Shaping an antibody Fv against an ArsR family regulator

The binder covers a patch of the target made of two helices and the short strands and loops beside them. The target is an ArsR family transcriptional regulator from Opitutaceae, possibly a single domain of it. All structures and binding outcomes here are computed predictions, and none comes from an assay.

Target sequence: MSPAVLRTTILAELAGAPHGTLTQEGLLTCVCQRLPGTTLADLRQELSWLRDRRLADYVPAPLDDDARTWTITTTGRAALKQ

Starting Fv: VH: EVQLVQSGAEVKKPGASVKVSCKASGYTISEYGIYWVRQAPGQGLEWIGEIWPFIDLINFNEKFKSRATLTVDTSTSTAYLELSSLRSEDTAVYYCARIGSDSYWGQGTLVTVSS VL: DIQMTQSPSSLSASVGDRVTITCKASQNINFQLAWFQQKPGKAPKGLIRSASTLLSGVPSRFSGSGSGTDFTLTISSLQPEDFATYYCQQYYDPPLTFGQGTKVEIK

Computed backbone of the complex, before any changes:
Amino acid sequence: MSPAVLRTTILAELAGAPHGTLTQEGLLTCVCQRLPGTTLADLRQELSWLRDRRLADYVPAPLDDDARTWTITTTGRAALKQ
Amino acid sequence: EVQLVQSGAEVKKPGASVKVSCKASGYTISEYGIYWVRQAPGQGLEWIGEIWPFIDLINFNEKFKSRATLTVDTSTSTAYLELSSLRSEDTAVYYCARIGSDSYWGQGTLVTVSS
Amino acid sequence: DIQMTQSPSSLSASVGDRVTITCKASQNINFQLAWFQQKPGKAPKGLIRSASTLLSGVPSRFSGSGSGTDFTLTISSLQPEDFATYYCQQYYDPPLTFGQGTKVEIK
Repeated sequence: MSPAVLRTTILAELAGAPHGTLTQEGLLTCVCQRLPGTTLADLRQELSWLRDRRLADYVPAPLDDDARTWTITTTGRAALKQ
Repeated sequence: EVQLVQSGAEVKKPGASVKVSCKASGYTISEYGIYWVRQAPGQGLEWIGEIWPFIDLINFNEKFKSRATLTVDTSTSTAYLELSSLRSEDTAVYYCARIGSDSYWGQGTLVTVSS
Repeated sequence: DIQMTQSPSSLSASVGDRVTITCKASQNINFQLAWFQQKPGKAPKGLIRSASTLLSGVPSRFSGSGSGTDFTLTISSLQPEDFATYYCQQYYDPPLTFGQGTKVEIK
């Protein structure tokens, strides 16, 4: 599976979610339904790529540093429509 | 070692245009967004606009939209800001910056508009 | 457009002081706020993104907090190299906007 396909799938799942936001666990579940065999490591790598370019970001989890909630940005929504 | 190196200072008359260059090294210029910011003498920072080559997206501050053009030349790894119909209030230092996890800014280009 | 208002506009402080700068957005920007430092004659330098994430190479005496509309930059023990102007910037929605800046001066 190409990184570009995974990136597009991540953004699409975030864009379809309430407030453009999913927990990392929920995102993996949704992505795996479209792209069977996606690992958490694959997801983390592409989420890092997207965050580095401000296409996605995570919402701090003040009570649980390991729980990340990801949100799509305005630029990420624009990237999806291209 | 990401670097953004801008063209030298410019002196222009009102009504002219200026084209400021921003040469990127240490990464592939088309993989990141670049935004342009200016700072008039003694004033704060003002966002002009941004260009995202890999998604063909350009956004402008409405104040500049009719006079500003942003481009990227991937073959020379150079971004450009062109500002037309210059006025004295356009006198400022113009900066390019790469949008991402780290902060990379050009050194600034002083554009002076005087009659 | 989202307006960013910083407070105070300037302050005087001594080396070792705790300095707090606030930034208020005219609407909810979630956590999509950055802080920059600028010294005279130099380009801005990023300090913080996502309201509280320290950028690489930035000293740990800098910290950011806040969400929604109210944000704070704190310098826990001011150093001589920290005398500069500080700007917040929202990147939630274009056009991107900066606060007007806070000048931190030697008392």

Numbering runs sequentially along each chain, not by an antibody scheme. Binder residues are marked VH or VL, and unmarked residues belong to the target. Each round modifies the current lead, at first the starting Fv, and is compared with it.

Round 1 makes the substitution VH F54Y in CDR-H2, and predicted binding is weaker. The phenylalanine rests against target W49, R53 and L55, whereas the tyrosine holds no consistent contact. A new hydrogen bond from VL Y91 to D57 does not compensate. The added hydroxyl may sit poorly on this largely nonpolar surface, at least in the starting design.

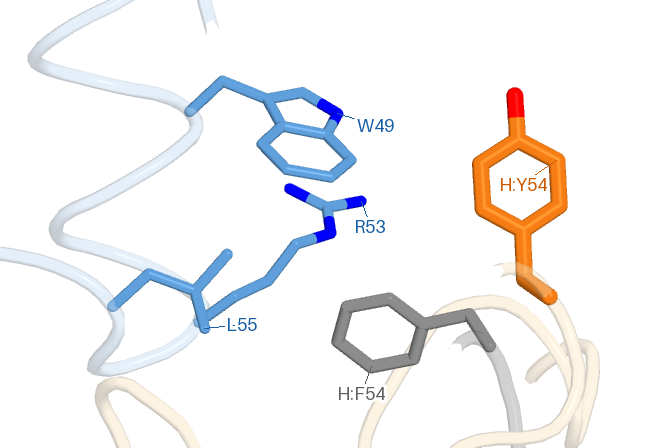
VH F54Y beside target W49, R53 and L55, with the old side chain in gray, the new one in orange and target residues in blue. The close-ups each come from a single predicted structure, whose polar contacts are dashed; only those that persist from model to model count as bonds in the text.

Round 2 tries the neighboring VH I55T, which ranks far worse. The isoleucine lies against A79 and Q82 and has a backbone hydrogen bond to Q82. With threonine, the complex cannot be modelled reliably. A smaller, more polar side chain probably covers this helix end less well.

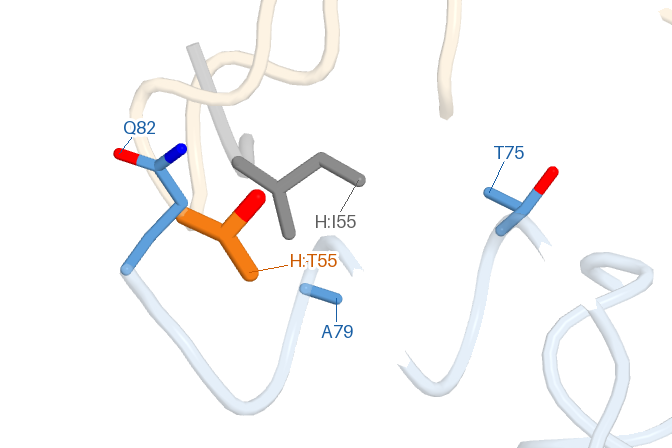
VH I55T with target T75, A79 and Q82.

In round 3, VH E31S + VL F31K gives much weaker predicted binding. VH E31 in CDR-H1 bonds to R53 through the backbone, and VL F31 in CDR-L1 leans on V59 and P60. No dependable arrangement emerges for the variant. Lysine seems a poor partner for those nonpolar residues, but either substitution could be responsible.

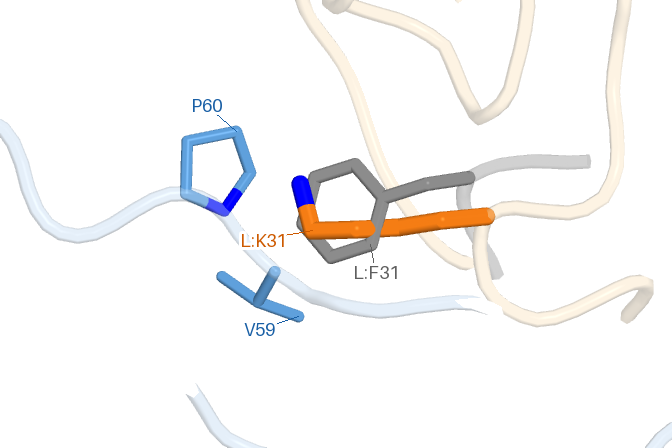
VL F31K with target V59 and P60.

Round 4 tests VH F54V, and the design ranks worse. Valine keeps none of the ring's contacts with W49, R53 and L55, presumably because it is too short. VH W52 now reaches L55 and VL F31 touches D57 and Y58, but these gains fall short.

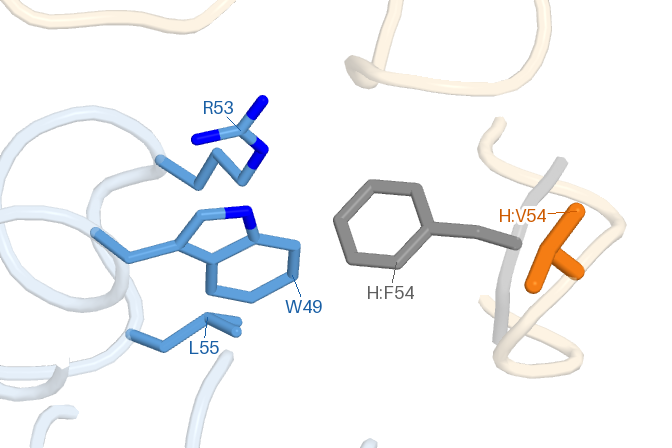
VH F54V with target W49, R53 and L55.

With VL S50Y in round 5, predicted binding is weaker. This CDR-L2 serine hydrogen-bonds to R51 and D57. Tyrosine merely rests on D57, and the bond from VL T53 to R51 also disappears. The bulky ring likely disrupts a polar network that a small hydroxyl side chain fits.

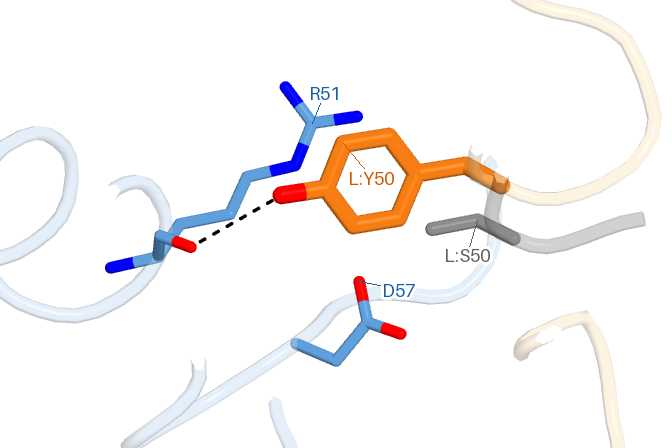
VL S50Y with target R51 and D57.

Round 6 pairs VH Y32L + VH S101G and ranks far worse. VH Y32 hydrogen-bonds to D52 and lies against D52 and R53, while VH S101 in CDR-H3 holds D52 through both backbone and side chain. The variant has no trustworthy modelled position. Removing two hydroxyls around one carboxylate is a plausible cause, though their separate effects are unknown.

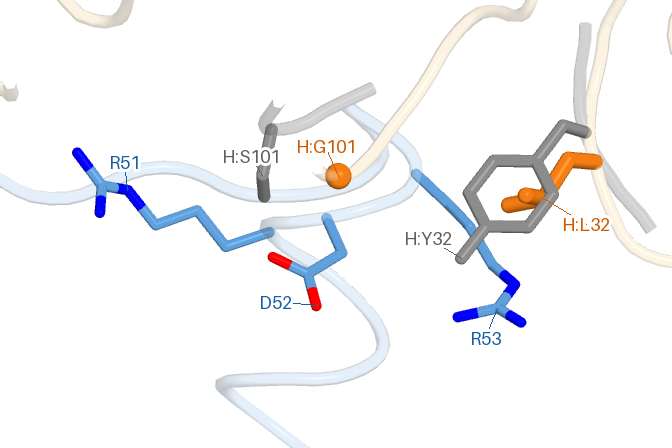
VH Y32L + VH S101G with target R51, D52 and R53.

Round 7 introduces VL F31Y + VL Y91V, with weaker predicted binding. The new tyrosine keeps V59 but loses P60, and the valine in CDR-L3 still touches R54. Farther away, VH F54 loses R53 and VH L57 loses A78, suggesting that the whole Fv sits slightly differently.

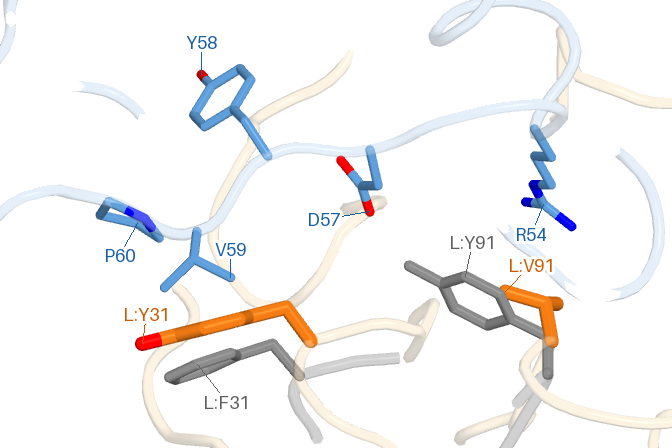
VL F31Y + VL Y91V with target R54, D57, Y58, V59 and P60.

The combination in round 8, VH F54V + VL Y91V, ranks far worse. It removes the rings that meet W49, R53 and L55 on one side and R54 on the other, leaving no reliable model. Since VH F54V alone costs less, VL Y91V appears to add to the damage.

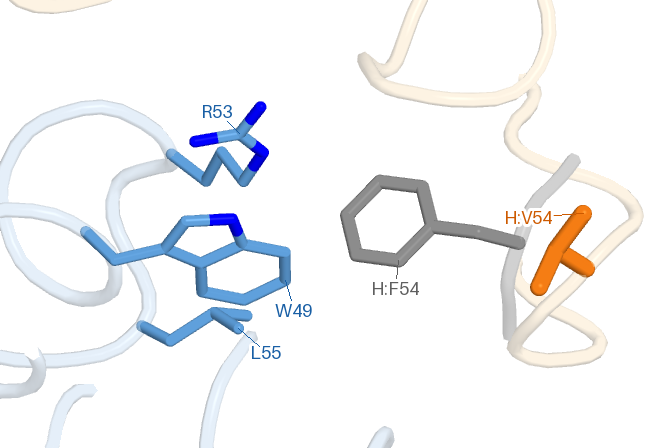
VH F54V with target W49, R53 and L55.

For VL F31V + VL S50I in round 9, predicted binding is much weaker. The binding geometry becomes uncertain, so only the chemistry offers an explanation. Valine has less reach toward V59 and P60, and isoleucine cannot reproduce the serine's hydrogen bonds to R51 and D57.

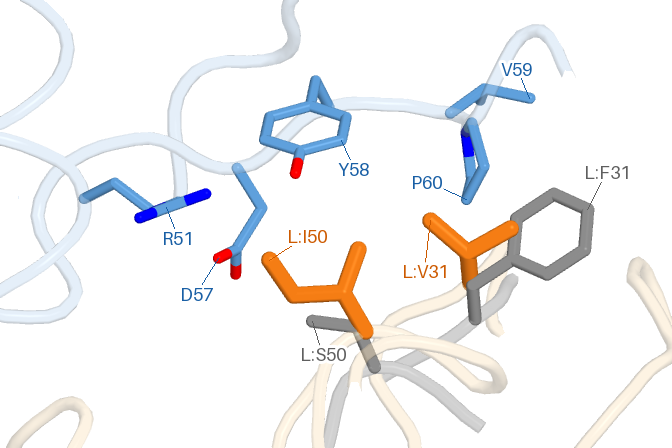
VL F31V + VL S50I with target R51, D57, Y58, V59 and P60.

Round 10 combines VH F54Y + VL P94E, ranks better and becomes the current lead. The tyrosine touches only W49, and the CDR-L3 glutamate rests on T74 as the proline did. VH Y35 and VH E50 gain hydrogen bonds to T75, while VH W52 leaves T75 and both VL S50 and VL T53 lose their bonds to R51. Because VH F54Y alone ranks worse, VL P94E makes the difference in this background, perhaps by letting the loop and interface settle differently.

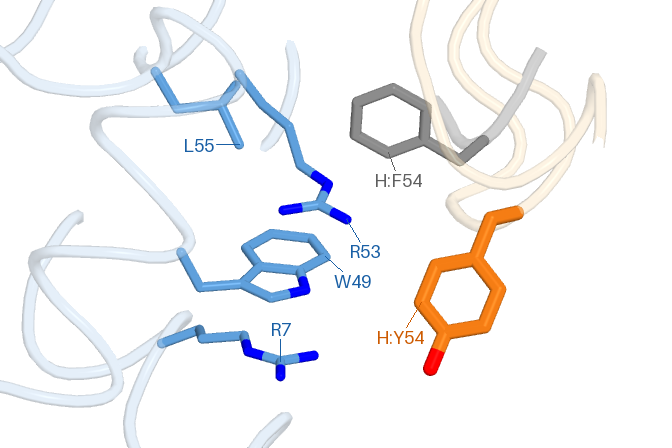
VH F54Y with target R7, W49, R53 and L55.

In round 11, VL Q32L + VL Y91D strengthens predicted binding, and both are carried forward. Leucine keeps the glutamine's contact with T71 and T73 but gives up a hydrogen bond to the I72 backbone. VL Y91, which in the lead lies against R54 and T73 and bonds to D57, becomes an aspartate that forms a salt bridge with R54. It retains the backbone bonds to T74 and adds another hydrogen bond there.

The charge pairing may outweigh the costs: VL R49 now lies near the like-charged R54, and VH Y35, VL R49 and VL Q89 each lose a hydrogen bond. Neither substitution is tested alone.

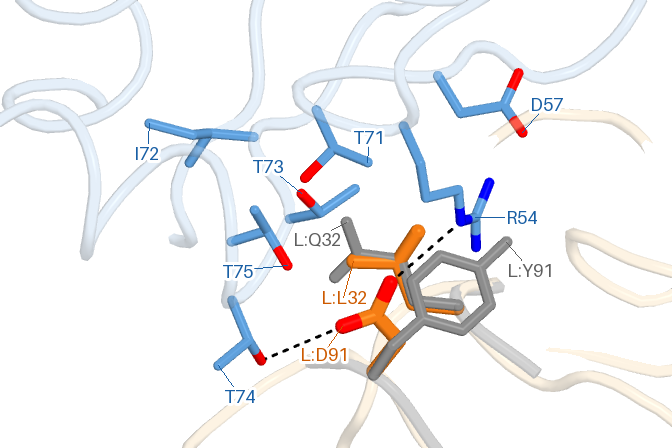
VL Q32L + VL Y91D with target R54, D57, T71, I72, T73, T74 and T75.

Round 12 makes VL S50G + VL D91G, which ranks far worse. In the current lead, VL S50 bonds to R54 and D57, and VL D91 pairs with R54. The glycines keep only backbone bonds, to D57 and T74 respectively. VH Y35 moves onto R54, but apparently cannot replace the two lost polar side chains.

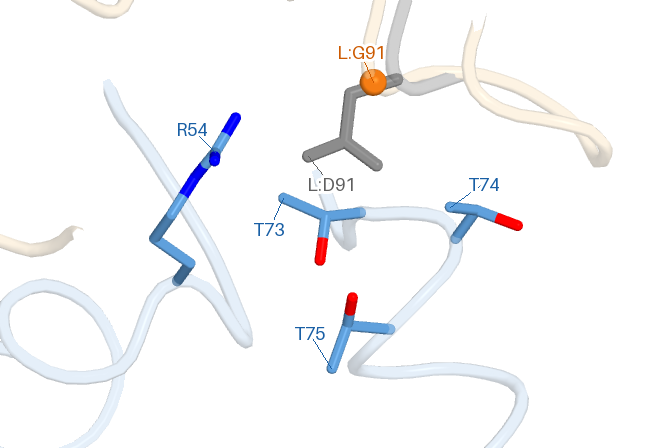
VL D91G with target R54, T73, T74 and T75.

Predicted binding with VL F31L + VL E94V, in round 13, is much weaker. VL F31 by now spans Y58, V59 and T71, of which leucine keeps only V59. VL E94 has a salt bridge to K81 in the lead, whereas valine cannot form one and scarcely grazes T74. Hydrogen bonds to D57 and T74 are lost nearby, so reduced coverage and lost polar pairing may both contribute.

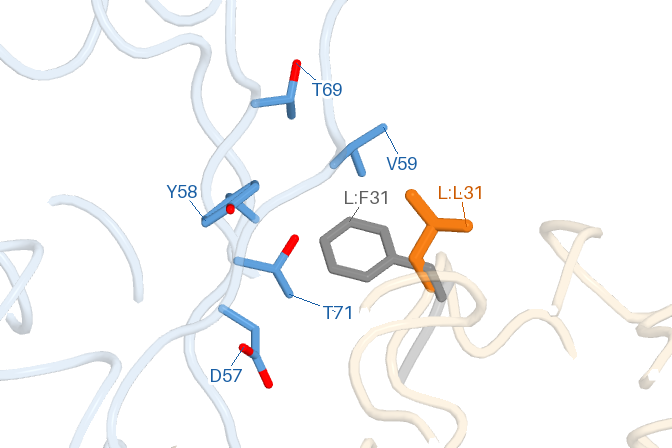
VL F31L with target D57, Y58, V59, T69 and T71.

Round 14 applies VL D91E + VL E94Q, and the design ranks far worse. Glutamate preserves the R54 salt bridge, but brings its charge near D57 and makes fewer hydrogen bonds to T74. Glutamine stays on T74 without the K81 salt bridge. These conservative changes suggest that length and charge matter here, though the pair cannot show which matters more.

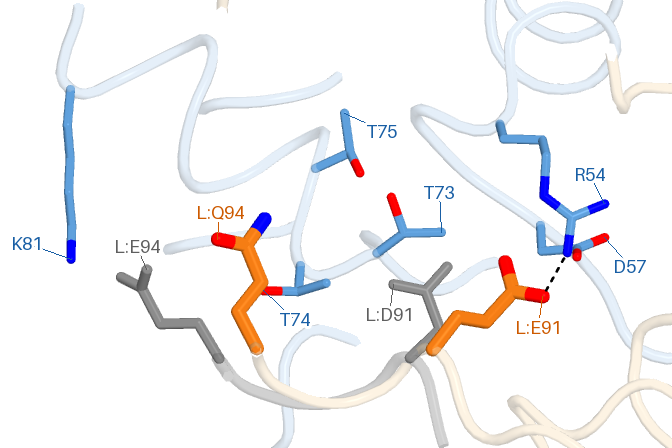
VL D91E + VL E94Q with target R54, D57, T73, T74, T75 and K81.

Round 15 tests VH S101T, and predicted binding is stronger, making this the current lead. Threonine keeps the backbone bond and close contact with D52, but exchanges the other D52 hydrogen bond for one to the R51 backbone. VL N30 gains a bond to T71, while VL D91 and VL D93 each lose one to T74. The added methyl group may help orient the hydroxyl, although the contacts alone do not clearly explain the gain.

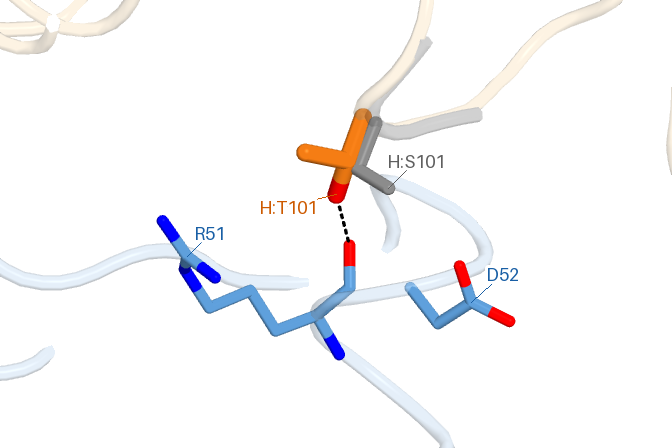
VH S101T with target R51 and D52.

In round 16, VL F31L + VL L32E ranks far worse. The lead's two residues together cover D57, Y58, V59, T71 and T73, and the variant yields no reliable complex. Shrinking the ring while placing a charge against the threonines probably undermines this contact with the strands.

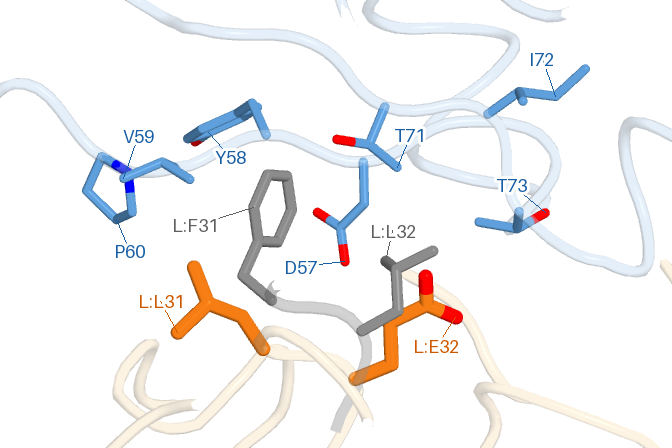
VL F31L + VL L32E with target D57, Y58, V59, P60, T71, I72 and T73.

The best design is therefore the round 15 lead, carrying VH F54Y + VH S101T + VL Q32L + VL Y91D + VL P94E. It ranks far better than the starting Fv, and its interface is modelled with confidence.

Final Fv: VH: EVQLVQSGAEVKKPGASVKVSCKASGYTISEYGIYWVRQAPGQGLEWIGEIWPYIDLINFNEKFKSRATLTVDTSTSTAYLELSSLRSEDTAVYYCARIGTDSYWGQGTLVTVSS VL: DIQMTQSPSSLSASVGDRVTITCKASQNINFLLAWFQQKPGKAPKGLIRSASTLLSGVPSRFSGSGSGTDFTLTISSLQPEDFATYYCQQDYDEPLTFGQGTKVEIK

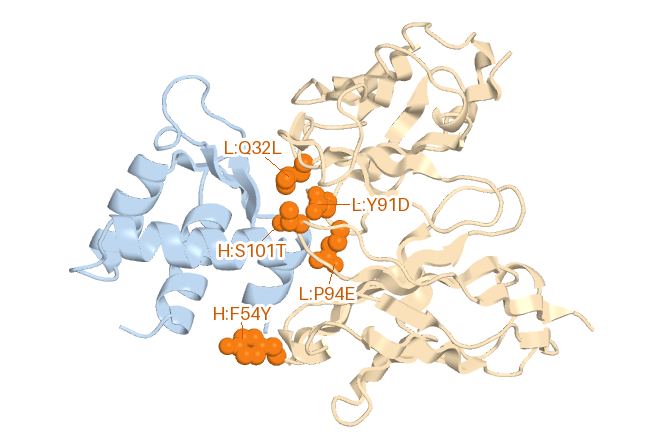
The final complex, with the target in pale blue, the binder in pale orange and side chains that differ from the start as orange spheres.

Against this target, the predictions favor acidic side chains facing the basic ones: a short aspartate at VL 91 for R54 and a glutamate at VL 94 for K81. They also favor hydroxyls around the target's aspartates, with tyrosine at VH 32 and threonine at VH 101 by D52, and a small serine at VL 50 between R54 and D57.

Nonpolar coverage completes the modelled interface. VL F31 and VL L32 lie over the strands at V59 and T71, VH W52 and VH Y54 meet W49, and VH I55 and VH L57 cover the helix at A79. The tyrosine at VH 54 is supported only in company with VL E94.

The predictions argue against valine at VH 54, threonine at VH 55 and a bulky ring at VL 50. With less certainty, because these substitutions come in pairs, they also disfavor replacing VL F31, charging VL 32, lengthening or removing the acid at VL 91, neutralizing VL 94 and stripping the hydroxyls from around D52.